A minibinder against a Faecalibacterium Tat signal sequence protein

The starting design is a 63-residue minibinder that rests its first and third helices against the strands and loops of its target, a Faecalibacterium protein annotated as a Tat (twin-arginine translocation) pathway signal sequence.

Target sequence: MKNITRRGFLQLMAATALVCATAPLTGCGKKNKKKLIIGTWYRQGSDDLAFTIYDDGTCMIDNDYGKGTWSIANEDQFTLTGFYGNSEIFTIIAIDKKSVTFGPPNADKNTDQTIVFWHTAEDAKNNAG

Starting binder: QPPPKFARAFYIKDLRKAYKRLLRRGVTDREERLRKFVEFAKSYGIDYDFAKKAFEHREKELQ

The two are predicted to dock like this:
């Protein structure tokens, strides 16, 4: 019997479990939008924290309103809920370890309607243009 | 250029600041405060219904 199939399966399970169990160690270089979106975000040109995305499926946009929720569907449709009874959908146009660019729902990558956020206030200010 | 209309959720803190500014400047009449707040929200492409909910949330905090 082929041992390679059993080892490949175990490696996949271990790698998957490691990634899930060690999400804070996301330096593996894989483009997982759910891992990349987690954290604090500053709007480009601002040094004020705009929102926070937590790895438990919650988010914070307005402390006085309380926590909302988030999800990603269809690989790039990012949904925020839990503010004033509303739900907002955005297209993740681009995301990496430092920044995220959103567009309108179901936007193509060439949309000129975008908003950019950075993980740090320094980068948000330095990229204000 | 007005901010992108699709992004209204990301401007909640800007709306909070605008609300507090109205209070600091002595806009004590609730109807005038609402009108000026909605005008500010409109400059971000934020519709009346969303702006009114944000306003009512801040008004509740005064109690």
């Amino acid at each position: 019997m082929k041992n390679i199939t059993r080892r490949g399966f175990l490696q996949l399970m271990a790698a998957t479990a490691l990634v899930c169990a060690t999400a804070p160690l996301t330096g593996c270089g894989k483009k997982n939008k759910k891992k990349l979106i987690i954290g604090t975000w500053y709007r480009q040109g601002s040094d004020d924290l705009a929102f926070t995305i937590y790895d438990d499926g919650t988010c914070m946009i307005d402390n006085d309103y309380g926590k909302g929720t988030w999800s990603i569907a269809n690989e790039d449709q990012f949904t925020l809920t839990g503010f004033y009874g509303n739900s907002e959908i955005f297209t993740i146009i681009a995301i990496d370890k430092k920044s995220v660019t959103f567009g309108p729902p179901n936007a193509d990558k060439n949309t000129d309607q975008t908003i950019v956020f950075w993980h740090t206030a320094e980068d948000a200010k330095n990229n204000a243009g | 250029q007005p901010p992108p209309k699709f992004a209204r959720a990301f401007y909640i803190k800007d709306l909070r600041k605008a609300y507090k500014r109205l209070l600091r400047r002595g806009v004590t009449d609730r109807e005038e405060r609402l009108r000026k707040f909605v005008e500010f929200a409109k400059s971000y492409g934020i519709d009346y219904d969303f702006a009114k909910k944000a306003f009512e949330h801040r008004e509740k905090e005064l109690q």

Every structure and outcome here is a computed prediction, not a laboratory measurement. On binder helix 1, Phe6 and Phe10 sit against a hydrophobic surface around target Phe90 and Phe102. On binder helix 3, Phe50, Ala54 and His57 gather around target Tyr84, while binder Arg58 pairs with target Asp62 and Asp64. Each variant carries one mutation in the template, meaning the best binder so far.

Glu61Lys is predicted to leave the stability of the complex about unchanged. Lysine removes a negative charge beside target Asp64 and hydrogen bonds to that residue's backbone. The chemistry looks favorable, but may count for little so near the binder's end. The template stays as it is.

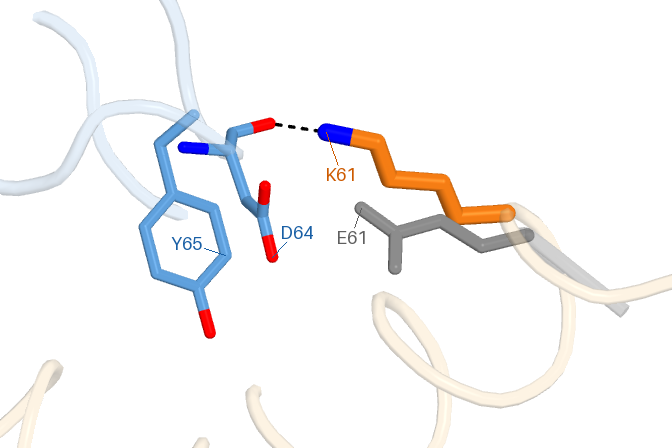
Glu61Lys near target Asp64 and Tyr65, with the old binder laid onto the new pose, the old side chain gray, the new one orange and target residues blue. These views use one predicted model apiece and draw its polar contacts as dashes; some don't hold up in repeat predictions, and the text doesn't count them.

Ile12Trp does not appreciably alter predicted affinity. Tryptophan meets target Asp62, Phe83 and Tyr84 just as isoleucine does, so the larger ring finds no new partner. Isoleucine stays.

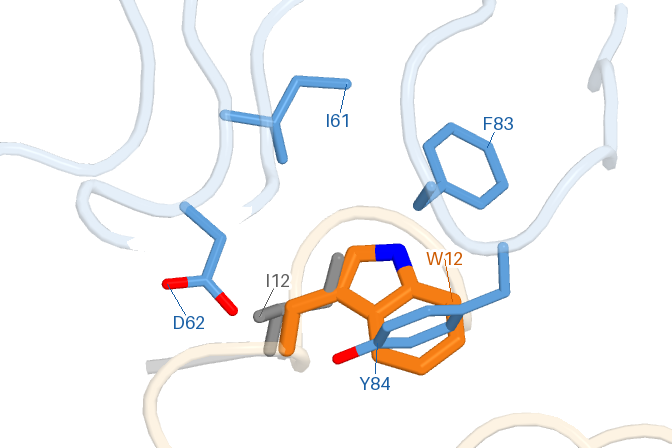
Ile12Trp with target Ile61, Asp62, Phe83 and Tyr84.

The Glu61Asn variant is expected to bind about as tightly as the template. Neutral asparagine also removes the like charge beside target Asp64, but makes no lasting contact. That repulsion apparently costs little, and glutamate is retained.

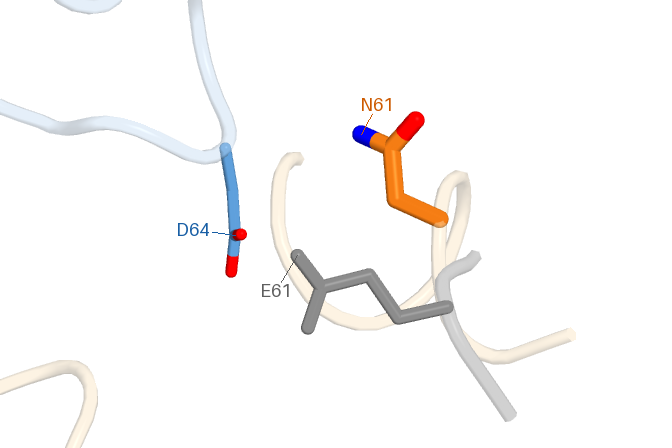
Glu61Asn with target Asp64.

With Tyr11Phe in place, the binder roughly matches the template in predicted binding. Both rings lie against target Arg43 and Ile115, suggesting that the hydroxyl matters little. The mutation is not kept.

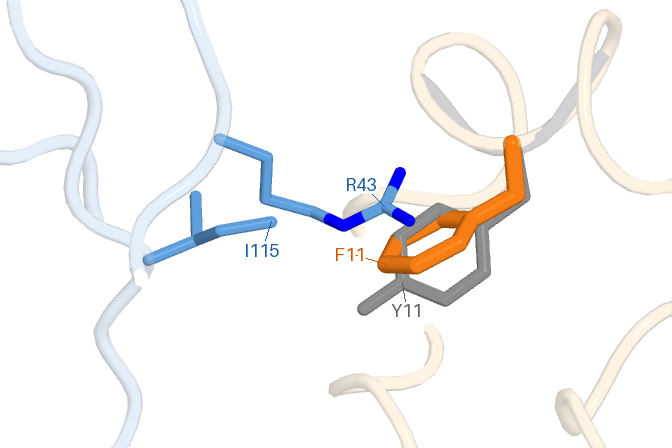
Tyr11Phe with target Arg43 and Ile115.

Ala9Val improves modelled binding. Alanine touches only target Phe83, whereas valine also reaches target Ile61, Glu88 and Phe90, probably filling a largely hydrophobic gap. Elsewhere, binder His57 gains a hydrogen bond to target Tyr84, and binder Lys13 and Arg16 meet target Asp62. This variant becomes the template.

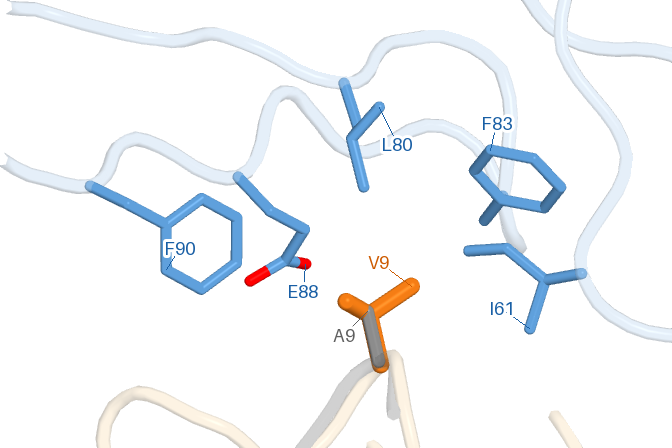
Ala9Val with target Ile61, Phe83, Glu88 and Phe90.

Arg58Tyr is predicted to destabilize the complex. Tyrosine lies against target Tyr84 and hydrogen bonds to it, but gives up the salt bridge to target Asp62. Binder His57 also loses its hydrogen bond to target Tyr84. A positive charge seems better suited to this acidic loop, and arginine stays.

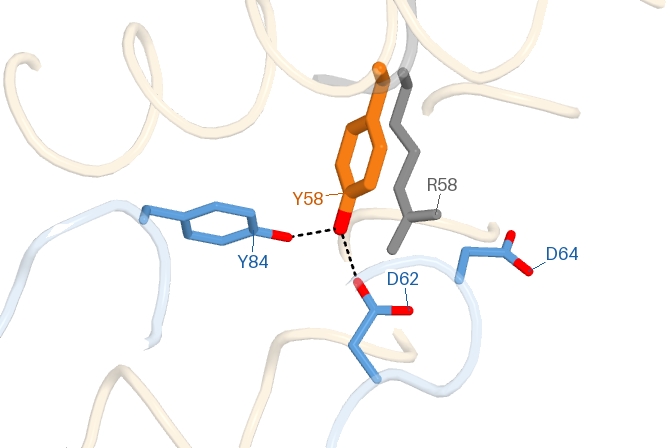
Arg58Tyr with target Asp62, Asp64 and Tyr84.

Val9Pro decreases computed affinity. Proline keeps contact with target Phe83 and Glu88 but loses target Ile61 and Phe90. Lacking a backbone amide hydrogen, it may also disturb helix 1. The template keeps valine.

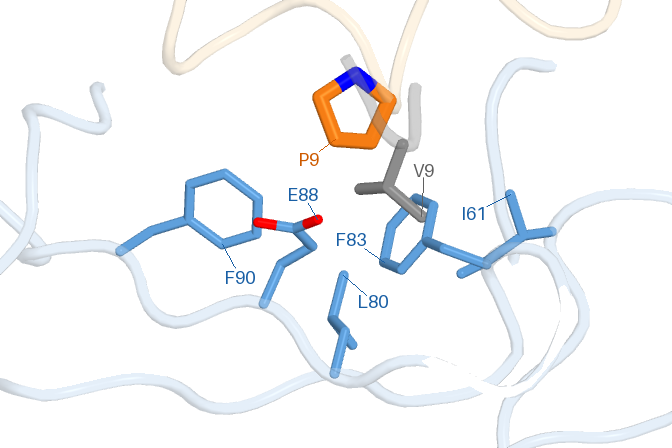
Val9Pro with target Ile61, Phe83, Glu88 and Phe90.

The Phe50Leu variant is expected to bind more loosely and is set aside. Leucine still touches target Tyr84 and adds target Phe83, but binder Ile12 loses target Tyr84, and binder Arg16 no longer rests against the acidic loop. The aromatic ring may seat this region better.

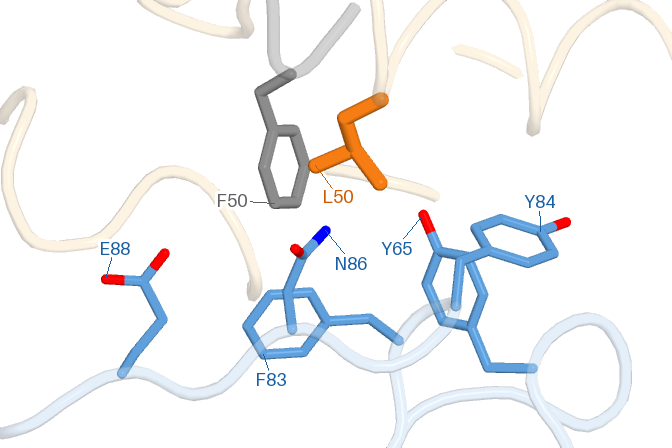
Phe50Leu with target Tyr65, Phe83 and Tyr84.

With Phe10Tyr in place, the binder underperforms the template in the prediction. Phenylalanine nestles among target Phe51, Leu80, Phe90, Phe102 and Phe117. Tyrosine keeps only the last of these and lies against target Arg43 and Ile115 instead. Burying a hydroxyl in so nonpolar a pocket is probably costly, and phenylalanine stays.

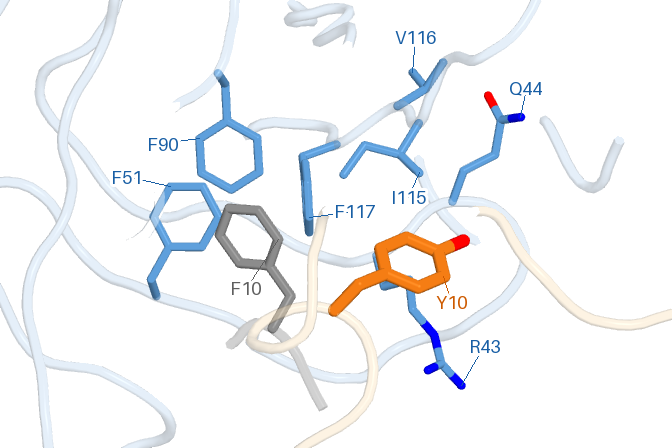
Phe10Tyr with target Arg43, Phe51, Phe90, Ile115 and Phe117.

Phe50Asn severely impairs modelled binding and is dropped. The short polar side chain loses target Tyr84 without finding another stable partner, and binder Arg8 loses its salt bridge to target Glu88. Taken with the leucine variant, this suggests that position 50 needs hydrophobic bulk, preferably a ring.

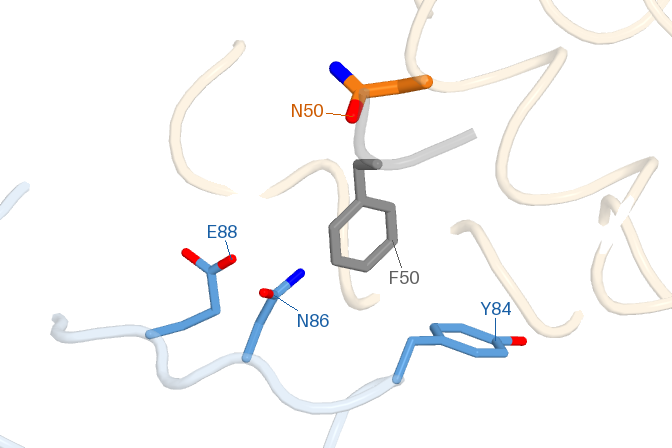
Phe50Asn with target Tyr84, Asn86 and Glu88.

Ala54Ile destabilizes the modelled complex. Either side chain touches target Tyr84, but with isoleucine, binder Val9 loses target Phe90 and binder Ile12 loses target Phe83. Added bulk on helix 3 may nudge helix 1 out of place. Alanine stays.

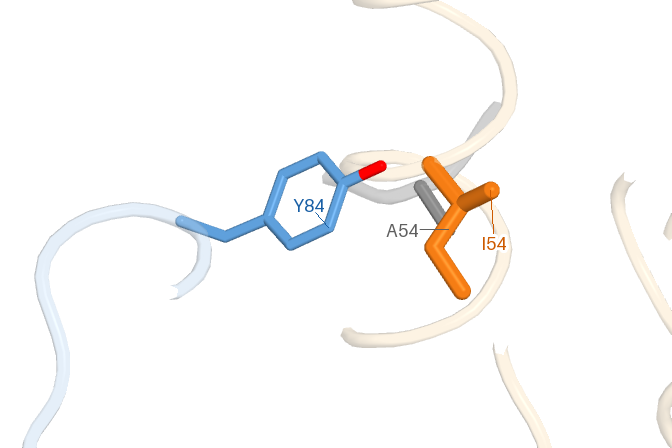
Ala54Ile with target Tyr84.

Ala7Leu increases predicted affinity. Leucine has the same partner as alanine, target Ile115, and may cover its nonpolar surface more fully. The contacts alone do not explain the gain, since binder Phe6 loses target Phe102, Thr114 and Ile115. The template now carries Ala7Leu/Ala9Val.

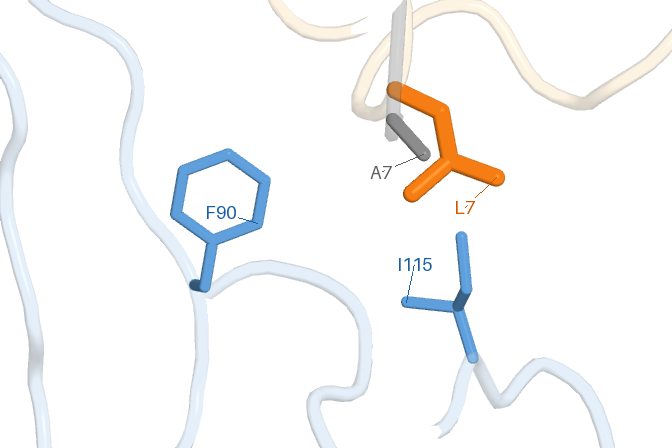
Ala7Leu with target Phe90 and Ile115.

The Arg16Lys variant is predicted to bind more loosely. Both residues form salt bridges with target Asp62 and Asp64, but only arginine also lies snugly against the former. Its broad guanidinium group may offer a fit that charge alone cannot, and it is retained.

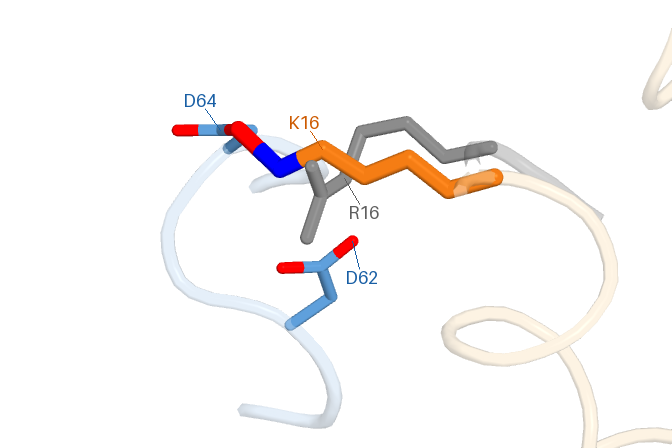
Arg16Lys with target Asp62 and Asp64.

With Phe6Leu, the binder falls short of the template in computed binding. Leucine keeps target Phe90, Gly103 and Pro104 and even adds target Thr114 and Ile115, so its contacts do not explain the decline. A flat ring may suit this surface better. The mutation is not kept.

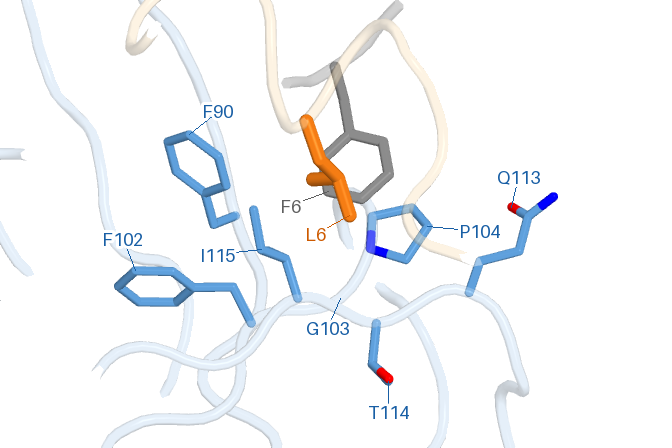
Phe6Leu with target Phe90, Gly103, Pro104, Thr114 and Ile115.

Ala54Met greatly impairs predicted binding. Methionine still touches target Tyr84, and the contacts show no clear cause. Since isoleucine also fares poorly, there is probably room only for a small residue, and the template keeps alanine.

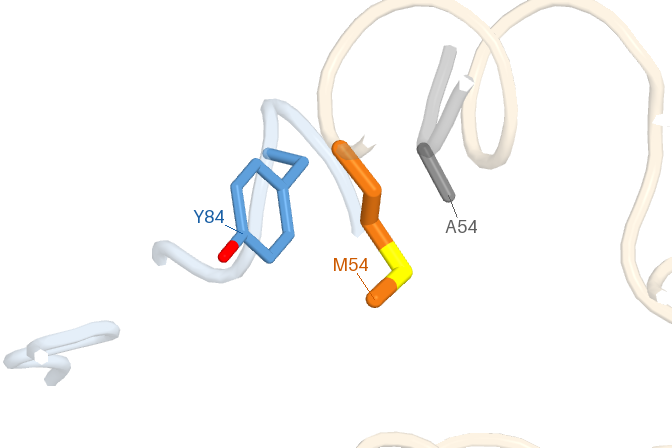
Ala54Met with target Tyr84.

Lys53Asp is predicted to destabilize the complex strongly. Contact with target Tyr84 survives, so the reason is uncertain. Aspartate offers that ring less nonpolar surface and brings negative charge toward an already acidic site. Lysine stays.

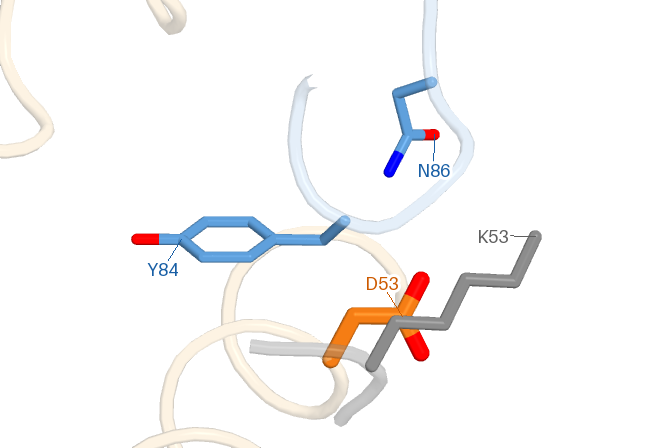
Lys53Asp with target Tyr84 and Asn86.

Lys13Leu sharply decreases computed affinity and is discarded. Lysine only grazes target Leu49, Ile61 and Asp62, whereas leucine settles against that aspartate, and binder Ile12 loses target Phe83. Replacing a positive charge with a hydrocarbon beside a carboxylate is a plausible cost: a residue can matter despite little direct contact.

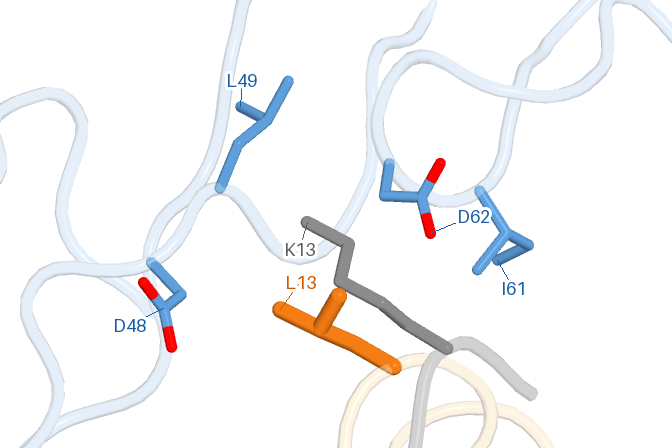
Lys13Leu with target Asp48, Leu49, Ile61 and Asp62.

The Phe6Trp variant is expected to bind more tightly. Tryptophan retains target Phe90, Gly103 and Pro104 and extends to target Phe102, Gln113, Thr114 and Ile115. The larger flat ring probably covers this patch more completely, although binder Phe10 loses target Leu80. The mutation joins the template.

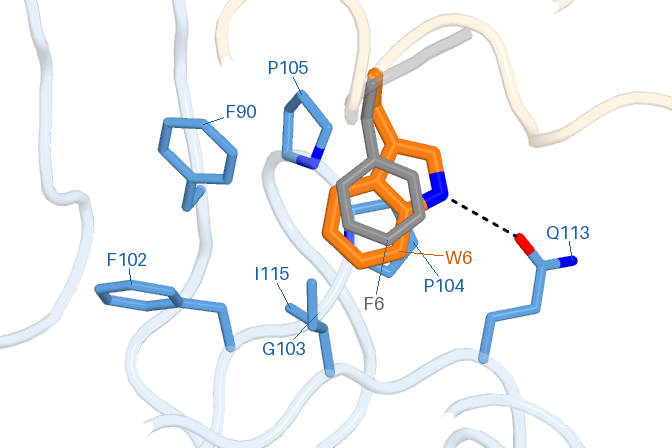
Phe6Trp with target Phe90, Phe102, Pro104, Gln113 and Ile115, the old binder laid onto the new pose.

With Trp6Tyr in place, the binder is predicted to underperform the template by a wide margin. Tyrosine hydrogen bonds to the backbone of target Gln113 and reaches target Pro105, but loses target Phe102, Thr114 and Ile115. The new polar contact apparently cannot replace broad nonpolar coverage, and tryptophan stays.

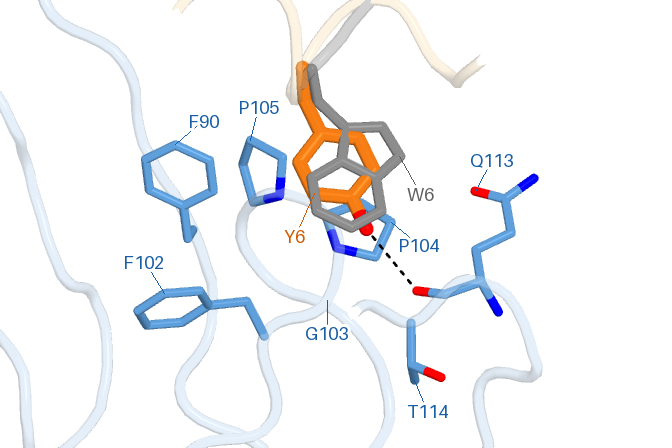
Trp6Tyr with target Phe90, Phe102, Pro104, Pro105 and Gln113.

The best design overall is Phe6Trp/Ala7Leu/Ala9Val. It is predicted to bind far better than the starting design, and its interface is modelled with confidence.

Final binder: QPPPKWLRVFYIKDLRKAYKRLLRRGVTDREERLRKFVEFAKSYGIDYDFAKKAFEHREKELQ

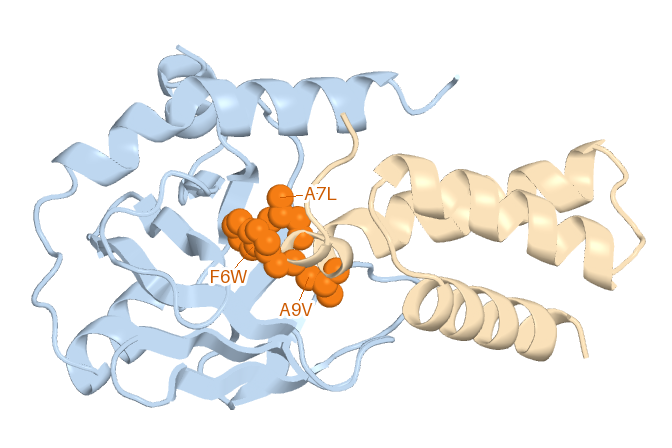
The final complex, with the target pale blue, the binder pale orange and the Phe6Trp/Ala7Leu/Ala9Val side chains as orange spheres.

Against this target, the predictions favor a hydrophobic face on binder helix 1: tryptophan at 6 across target Phe90 and Pro104, leucine at 7 against target Ile115, valine at 9 beside target Ile61 and Phe83, and phenylalanine at 10 in the aromatic pocket. Around target Tyr84, they favor binder Phe50, Lys53 and a small Ala54. Near target Asp62 and Asp64, they favor positive side chains, namely binder Lys13, Arg16 and Arg58.

The predictions disfavor tyrosine at binder positions 6, 10 and 58, leucine at 6 and 13, proline at 9, smaller or polar residues at 50, an acid at 53, bulk at 54, and even lysine at 16. Binder positions 11, 12 and 61 tolerate the mutations tried but gain nothing clear from them.